# Side-chain choices in a minibinder against a DUF4399 domain-containing protein

The target is a DUF4399 domain-containing protein from Oxalobacteraceae.

Target sequence: MTPLASRLIQTLFCSAVLLASAASVTSAARAAEPSVSFTAPMDGATVTSPFDVKFAVSGMEIKPLGDMTPNTGHHHLLINAGPIPKGAPIPMDDTHLHYGKGQTEAKITLPPGKYALTMQFGDGAHQSYGPAMSKTINITVK

Starting minibinder sequence: MEVVRRILSLSDDEAIRVFRRNISQLFREVRTPEGRARIREVGFKIEEAEGEEGREKAREKMRELKRFLRREYGNQ

A model of the two together, with the target as the first chain:
Amino acid sequence: MTPLASRLIQTLFCSAVLLASAASVTSAARAAEPSVSFTAPMDGATVTSPFDVKFAVSGMEIKPLGDMTPNTGHHHLLINAGPIPKGAPIPMDDTHLHYGKGQTEAKITLPPGKYALTMQFGDGAHQSYGPAMSKTINITVK
Amino acid sequence: MEVVRRILSLSDDEAIRVFRRNISQLFREVRTPEGRARIREVGFKIEEAEGEEGREKAREKMRELKRFLRREYGNQ
């Protein structure tokens, strides 16, 4: 799934060669594509449990579980798991945490160790928006 | 009505496991606003569950969902 997002960017880059001045001036406009991010913790951070995880979405709106409005959804935190393919169901288990009320922060407890945390945006029916609507950070819990 | 029938035929705990694995298909089968709101309520209680008390609250909401599904789809 990650190569698909990269290929889309490359395709736009090739098209933008004829519009290079617009593309170079408006690199932020192409970054207006929908995205998700962690606002805490930072990638590479060392944290102590319990720690805050804060997340944000851009270009889509947050709606609760069961709301089928197009281009809306809510966050899922995946612990030591990678992004879920677009259209695939996102599991609900101990390593696939669900923020179906539209939460944008949570307090997380993990044993000491190294973790990959993936934020995955999913629609009202628990279907993934794919890797383009995901973000992975690596943290150390001491 | 595959997931609906499975949920109605199982214990509350087994129905919750089916719900977790099949929530997307359940939304495709249950399309009314009331039905979807009840699915959402089960999802919220699963999400909130901590310990046996939390699991019992999820079972209570699953029983409410089952009553609704029996009423609306029980002869399907």

Every structure and outcome described here is a computed prediction, and none comes from a measurement.

## 1. S24A

What happens when S24A removes a hydroxyl from helix 2 of the starting binder, the initial reference for comparison?

Result: The modelled interaction gets weaker, and the reference stays. Binder S24 hydrogen-bonds to the backbone of target A125, whereas alanine only grazes target P89, A125 and Q127. Losing the bond to this target loop is the likely cost.

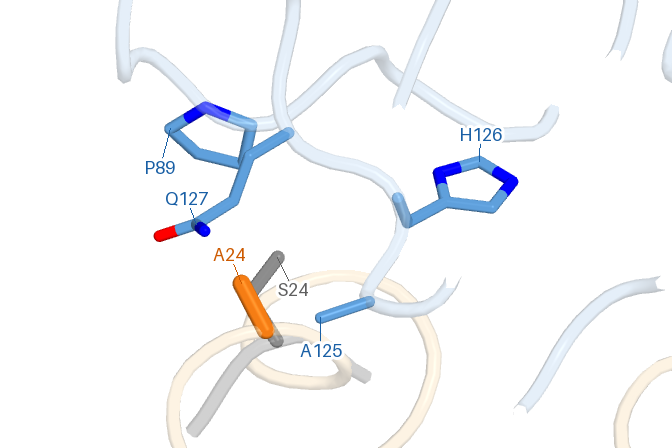
S24A is shown with the old side chain in gray, the new one in orange and target P89, A125, H126 and Q127 in blue. Each close-up shows one of several predicted models, with close polar atoms joined by dashes; the text follows the consensus of the predictions, so the two can differ.

## 2. S24T

How does the binder fare with threonine at the same position, S24T?

Result: This substitution is predicted to improve binding, and the design becomes the reference. T24 keeps the hydrogen bond to the backbone of target A125 and also rests against target P89 and Q127. Its extra methyl group appears to add packing while leaving the hydroxyl in place.

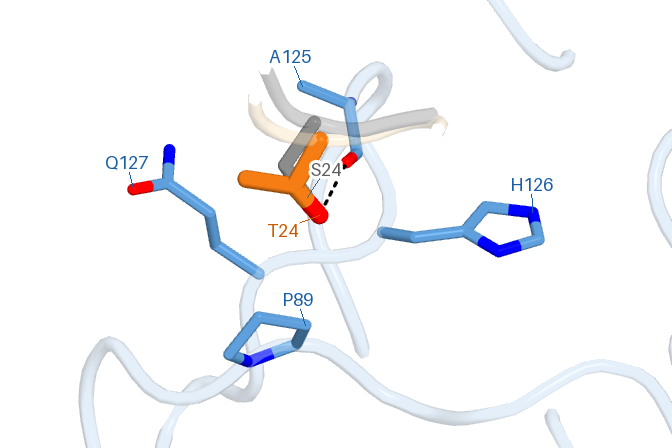
S24T is shown with target P89, A125, H126 and Q127.

## 3. R40V

What follows when R40V replaces a long, charged side chain in binder helix 3 with a short, branched one?

Result: Predicted binding is about the same, so the reference keeps R40. Both residues lie against target L65, which suggests that nonpolar contact matters more here than charge. Elsewhere, binder F44 gains contact with target L65, while binder T24 loses contact with target P89.

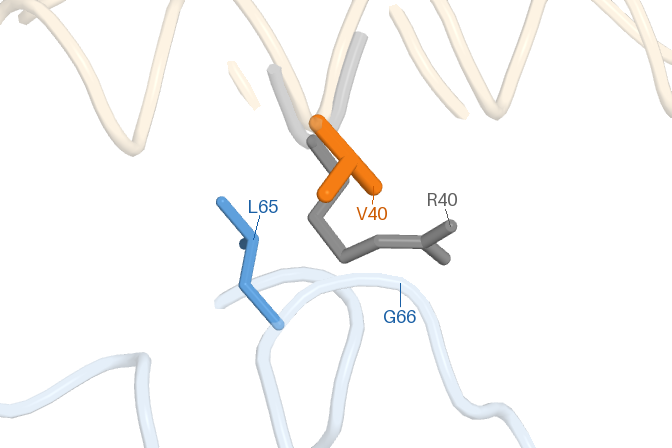
R40V appears beside target L65 and G66.

## 4. F27Y

F27Y adds a hydroxyl to an aromatic ring in binder helix 2. What is the effect?

Result: The modelled interaction gets much weaker, and F27 is retained. Phenylalanine sits against target L65, G66, M68 and A125, a largely nonpolar patch formed by loops. The tyrosine design cannot be placed reliably, so its contacts are unknown. The patch may lack room or a bonding partner for the hydroxyl.

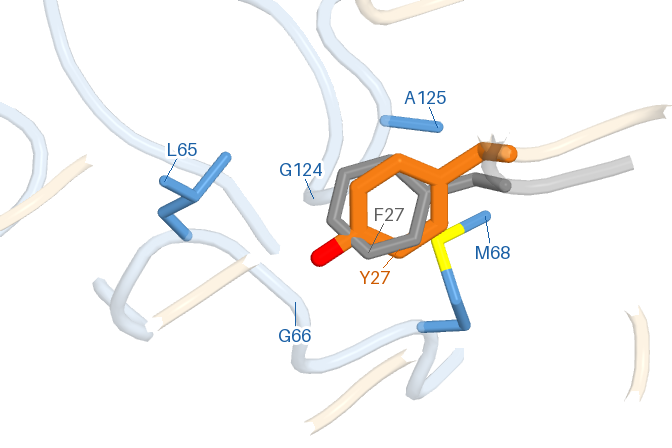
F27Y is shown with target L65, G66, M68, G124 and A125.

## 5. T24Y

How does T24Y, which carries the hydroxyl on a large ring, compare with the reference?

Result: It is predicted to impair binding and is dropped. Tyrosine contacts target A125 and Q127 and hydrogen-bonds to the latter, but gives up the A125 backbone bond and the contact with target P89. Binder R28 also loses its bond to target Q127. As with alanine, the missing backbone bond may be what matters.

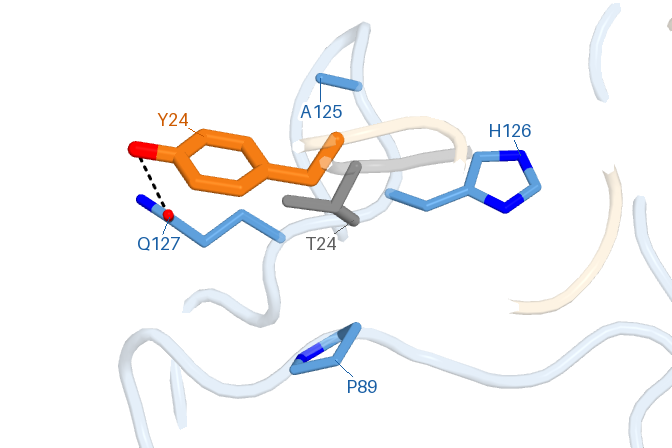
T24Y is drawn among target P89, A125, H126 and Q127.

## 6. I23N

What does I23N do by placing an amide side chain in binder helix 2?

Result: Predicted binding falls sharply, so I23 stays. Isoleucine nestles against target L65 and H126, and the asparagine design has no dependable bound arrangement to compare with it. A polar amide is probably costly to bury where a hydrocarbon side chain meets a leucine and a histidine ring.

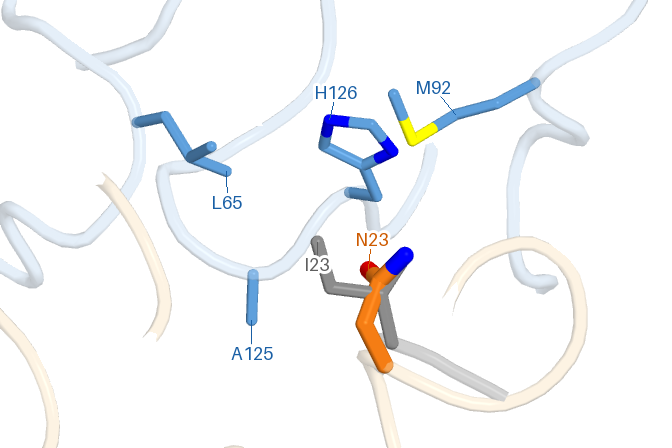
The I23N variant is laid onto the earlier design's pose, with target L65, M92, A125 and H126.

## 7. E47L

E47L exchanges a carboxylate in binder helix 3 for a hydrophobic group. How does the design respond?

Result: The modelled interaction becomes far weaker, and E47 is kept. Glutamate hydrogen-bonds to target H98, which lies in a strand, to target Q103 and to the backbone of target G100. Leucine touches target M92 and H98 but cannot form those bonds. Binder I23 and F44 gain contacts with target M92 and L65, respectively, yet the added packing apparently cannot replace the polar network.

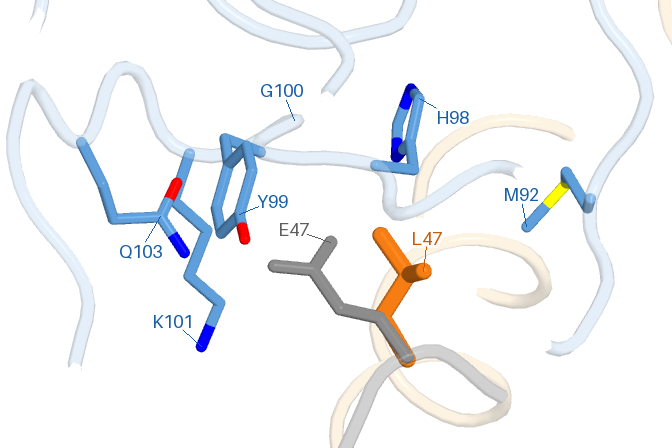
E47L is shown with target M92, H98, Y99, G100, K101 and Q103.

## 8. R40Y

What is the effect of an aromatic residue at binder position 40, R40Y?

Result: The substitution is predicted to impair binding severely and is not carried forward. Arginine leans on target L65, while the tyrosine design yields no trustworthy placement. Since valine is tolerated, the lost charge is an unlikely cause, and the broad, rigid ring may simply not fit.

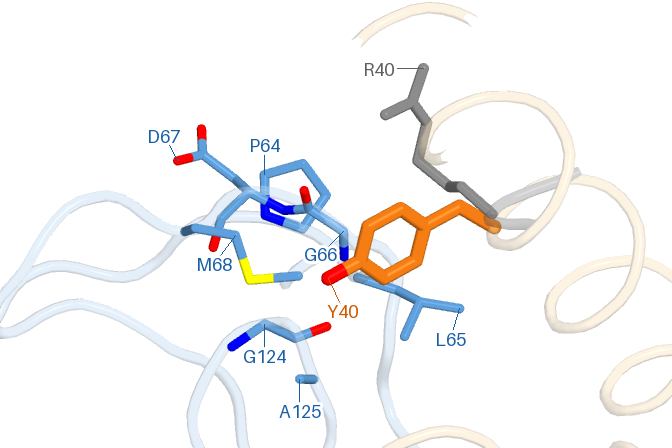
The R40Y variant is laid onto the earlier design's pose, near target P64 through M68, G124 and A125.

## 9. R20K

Does exchanging one positive side chain for another in binder helix 2, R20K, make a difference?

Result: The modelled interaction gets stronger, making this design the reference. R20 lies against target M92 and hydrogen-bonds to its backbone, whereas K20 shows only the packing in this model. The contacts do not explain the gain.

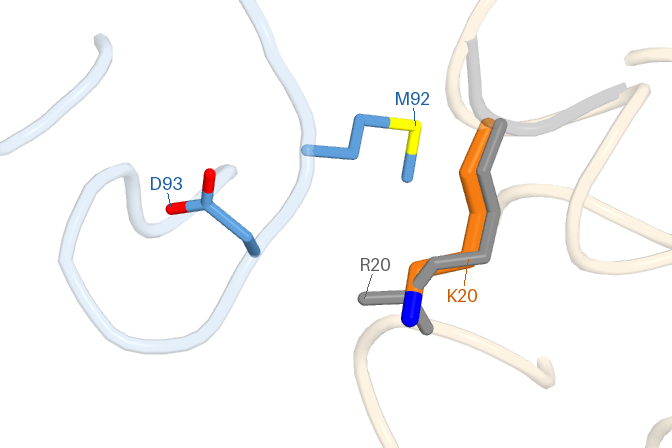
R20K appears beside target M92 and D93.

## 10. R28K

What does the same exchange do farther along binder helix 2, as R28K?

Result: Predicted binding is essentially unchanged, and the reference keeps R28. Arginine hydrogen-bonds to target Q127, which the shorter lysine scarcely reaches. That bond therefore seems to contribute little, as often happens when water can satisfy both partners.

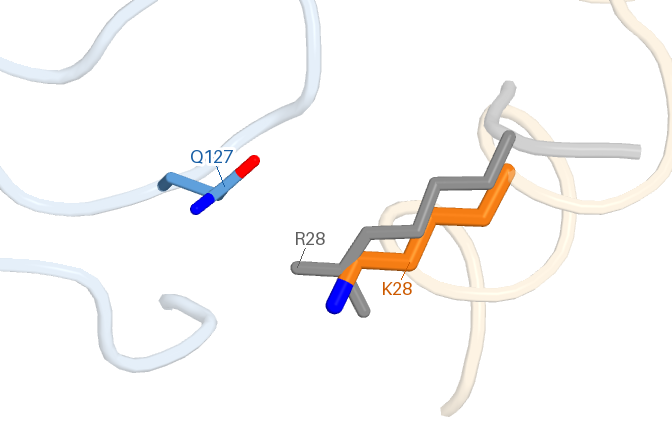
R28K is drawn with target Q127.

## 11. F44W

How does the design fare when F44W enlarges an aromatic side chain in binder helix 3?

Result: The modelled interaction holds about steady, so F44 remains. Both rings rest on target G100 and K101, and tryptophan adds a hydrogen bond to the backbone of target G100. The site seems to have room for either ring, but the extra bond brings no clear benefit.

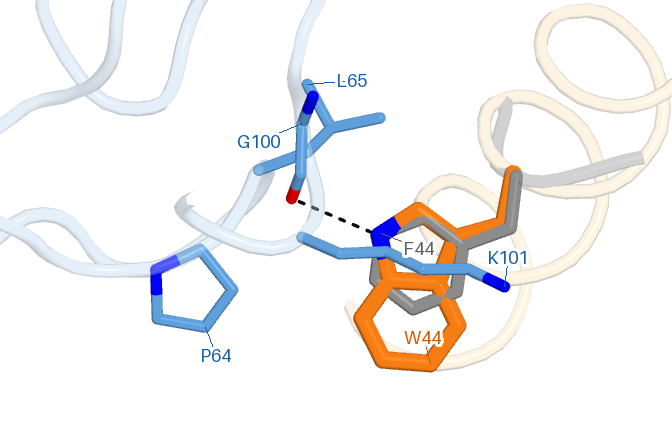
F44W is shown with target P64, L65, G100 and K101.

## 12. R36I+R40V

What happens when R36I+R40V replaces two arginines in binder helix 3 with branched hydrophobic residues?

Result: Together they are predicted to improve binding, and both enter the reference. R36 contacts target M68, whereas I36 only brushes target G66. V40 preserves the contact with target L65. R40V alone is neutral in an earlier background, which points to R36I or to the combination, but R36I is not tested alone. The contacts offer no clear reason for the gain.

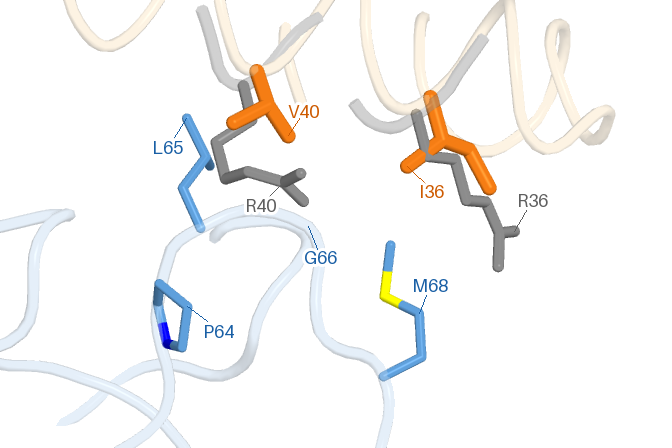
R36I+R40V is shown with target P64, L65, G66 and M68.

## 13. T24I+F44W

How does the binder respond to T24I+F44W, which alters helices 2 and 3 at once?

Result: The modelled interaction gets far weaker, and neither substitution is kept. In the reference, T24 bonds to the backbone of target A125 and touches target P89 and Q127, while F44 meets target G100 and K101. The new design's position on the target is uncertain. Because F44W alone is neutral in an earlier background, suspicion falls on T24I and its missing hydroxyl, though a joint effect remains possible.

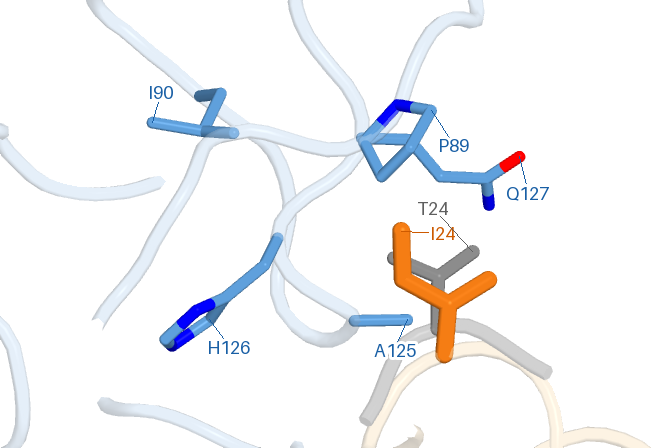
T24I is drawn with target P89, I90, A125, H126 and Q127.

## 14. I23Y

What comes of I23Y, which puts an aromatic ring at binder position 23?

Result: A large loss of binding is predicted, and I23 stays. Isoleucine fits against target L65 and H126, but no reliable complex emerges with tyrosine. Taken with I23N, this suggests that the site prefers a moderately sized nonpolar side chain.

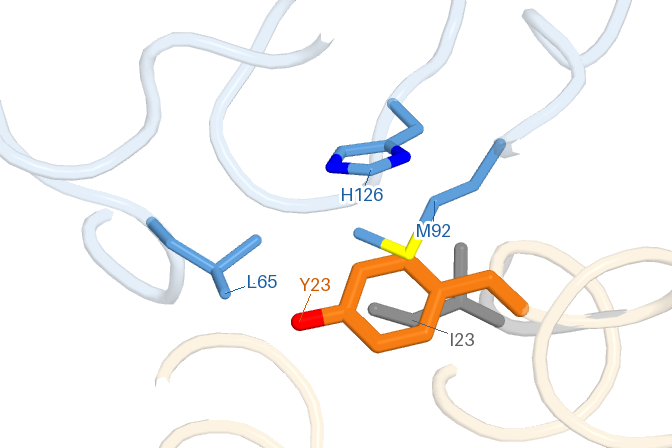
I23Y appears with target L65, M92 and H126.

## 15. K20L

How does uncharged leucine compare with lysine in K20L?

Result: The modelled interaction weakens, so K20 is retained. Both residues contact target M92, but a backbone-to-backbone hydrogen bond with it, present in the current reference, disappears. Binder I46 also loses contact with target M92. Since that bond involves no side chain, branched leucine may act indirectly by shifting the binder against this loop.

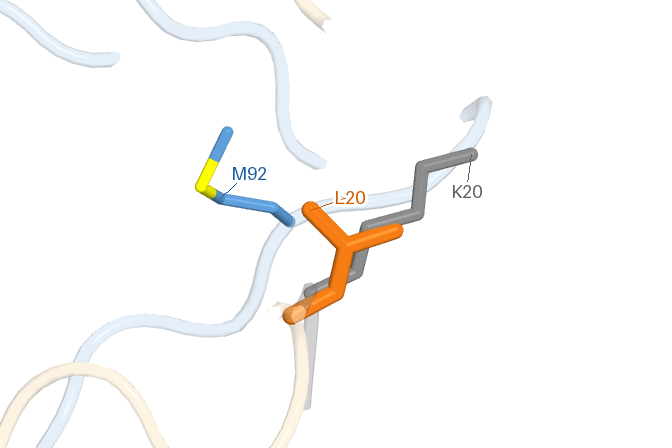
K20L is shown beside target M92.

## 16. G43F

What happens when G43F gives a glycine position in binder helix 3 an aromatic side chain?

Result: Binding is predicted to improve, and this design becomes the reference. Glycine hardly reaches target L65 and M92, whereas phenylalanine presses against both and against target H98 and H126. Binder I36 gains contact with target G66, while binder I23, T24 and E47 lose contact with target L65, P89 and Y99, respectively. The ring probably fills a vacant space, outweighing those losses.

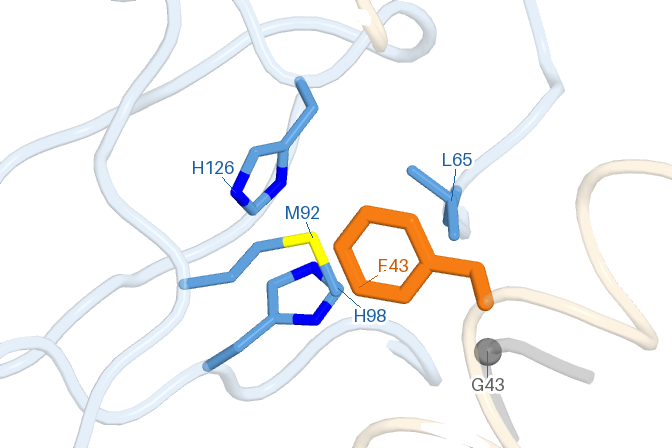
G43F is drawn among target L65, M92, H98 and H126.

## 17. V40A

What is the effect of shortening the binder's side chain at position 40 with V40A?

Result: The modelled interaction gets much weaker, and V40 stays. Valine sits against target L65, which alanine only skims, and binder I46 loses contact with target M92. Given the arginine and tyrosine results, this position seems to need enough reach to meet target L65 without the bulk of a ring.

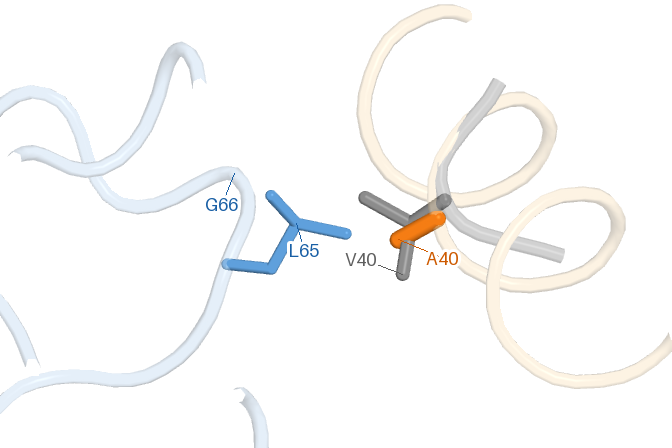
V40A appears with target L65 and G66.

## 18. I23P

How does the design fare with proline in binder helix 2, I23P?

Result: The substitution is predicted to impair binding greatly and is discarded. I23 contacts target H126, whereas proline meets target M92 instead. Binder K20 loses contact with target M92, and binder F27 with target G66. Proline lacks the backbone NH used in helical hydrogen bonds, so it may distort the helix and displace these neighbours.

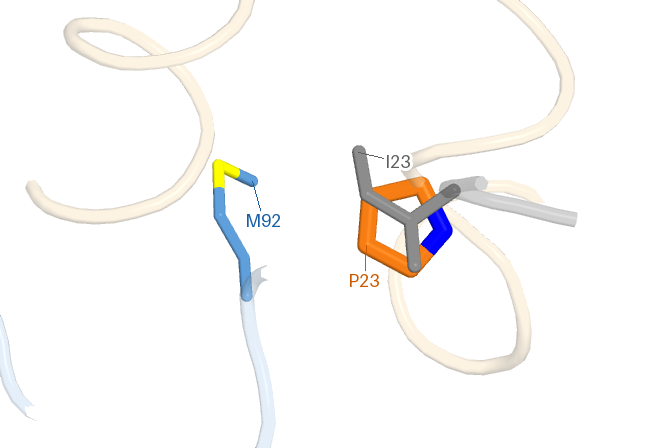
I23P is shown with target M92, with the old binder laid onto the new pose.

## 19. F43P

What does proline do in binder helix 3, as F43P?

Result: Predicted binding drops steeply, and F43 is kept. Of the ring's contacts with target L65, M92, H98 and H126, proline retains only M92. Binder I46 and E47 also lose packing against target M92 and H98, respectively. New contacts form between binder I23 and target M92 and between binder T24 and target P89, along with a salt bridge from binder E48 to target K101. The vacated space and possible helix strain probably outweigh them.

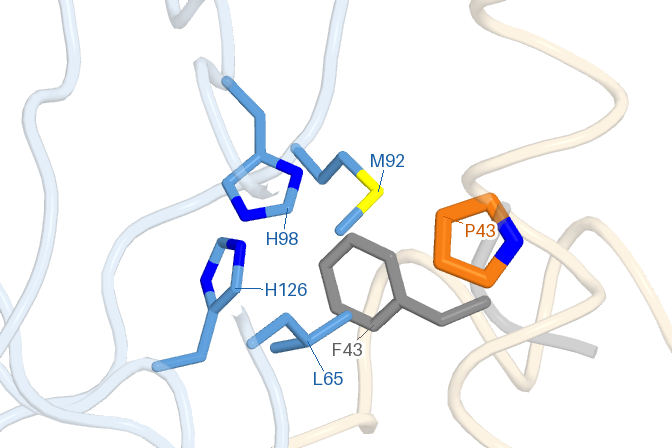
F43P is shown with target L65, M92, H98 and H126.

## What this target wants from a binder

The best design overall is design 16, which carries R20K+S24T+R36I+R40V+G43F. It is predicted to bind far better than the starting binder, and its interface is modelled with confidence.

Final sequence: MEVVRRILSLSDDEAIRVFKRNITQLFREVRTPEGIARIVEVFFKIEEAEGEEGREKAREKMRELKRFLRREYGNQ

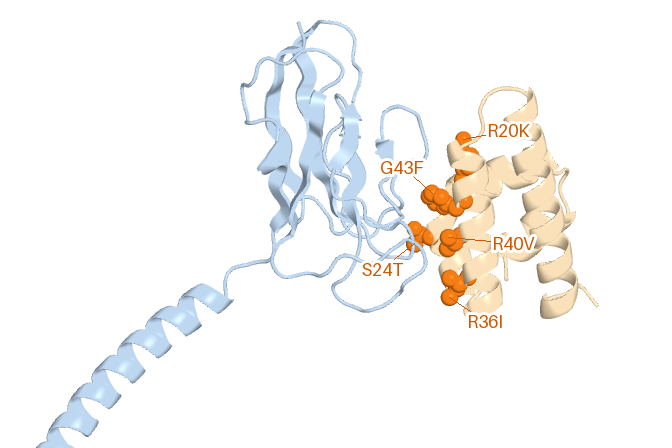
The whole final complex is shown with the target in pale blue, the binder in pale orange and the side chains that differ from the start as orange spheres.

The predictions favor a nonpolar core on binder helices 2 and 3. F27 covers target L65, G66, M68 and A125, while F43 spans target L65, M92, H98 and H126. Branched aliphatic residues suit the nearby positions, with I23 against target H126, V40 against target L65 and I46 against target M92. I36 meets target G66, although its benefit is seen only together with V40.

They also favor specific polar anchors. Binder position 24 does best with threonine, whose short hydroxyl-bearing side chain suits the target loop; in the final model, T24 bonds to the backbone of target A125 and H126. Position 47 favors glutamate, which bonds to target H98, over leucine. Lysine is the best residue tried at position 20, beside target M92, while position 28 accepts arginine or lysine and position 44 accepts phenylalanine or tryptophan.

The models argue against the polar replacements tried at binder positions 23 and 27, tyrosine at 23, 24 or 40, alanine at 24 or 40, and proline at 23 or 43. Overall, they favor adding packing where there is room while preserving the hydrogen bonds of binder T24 and E47.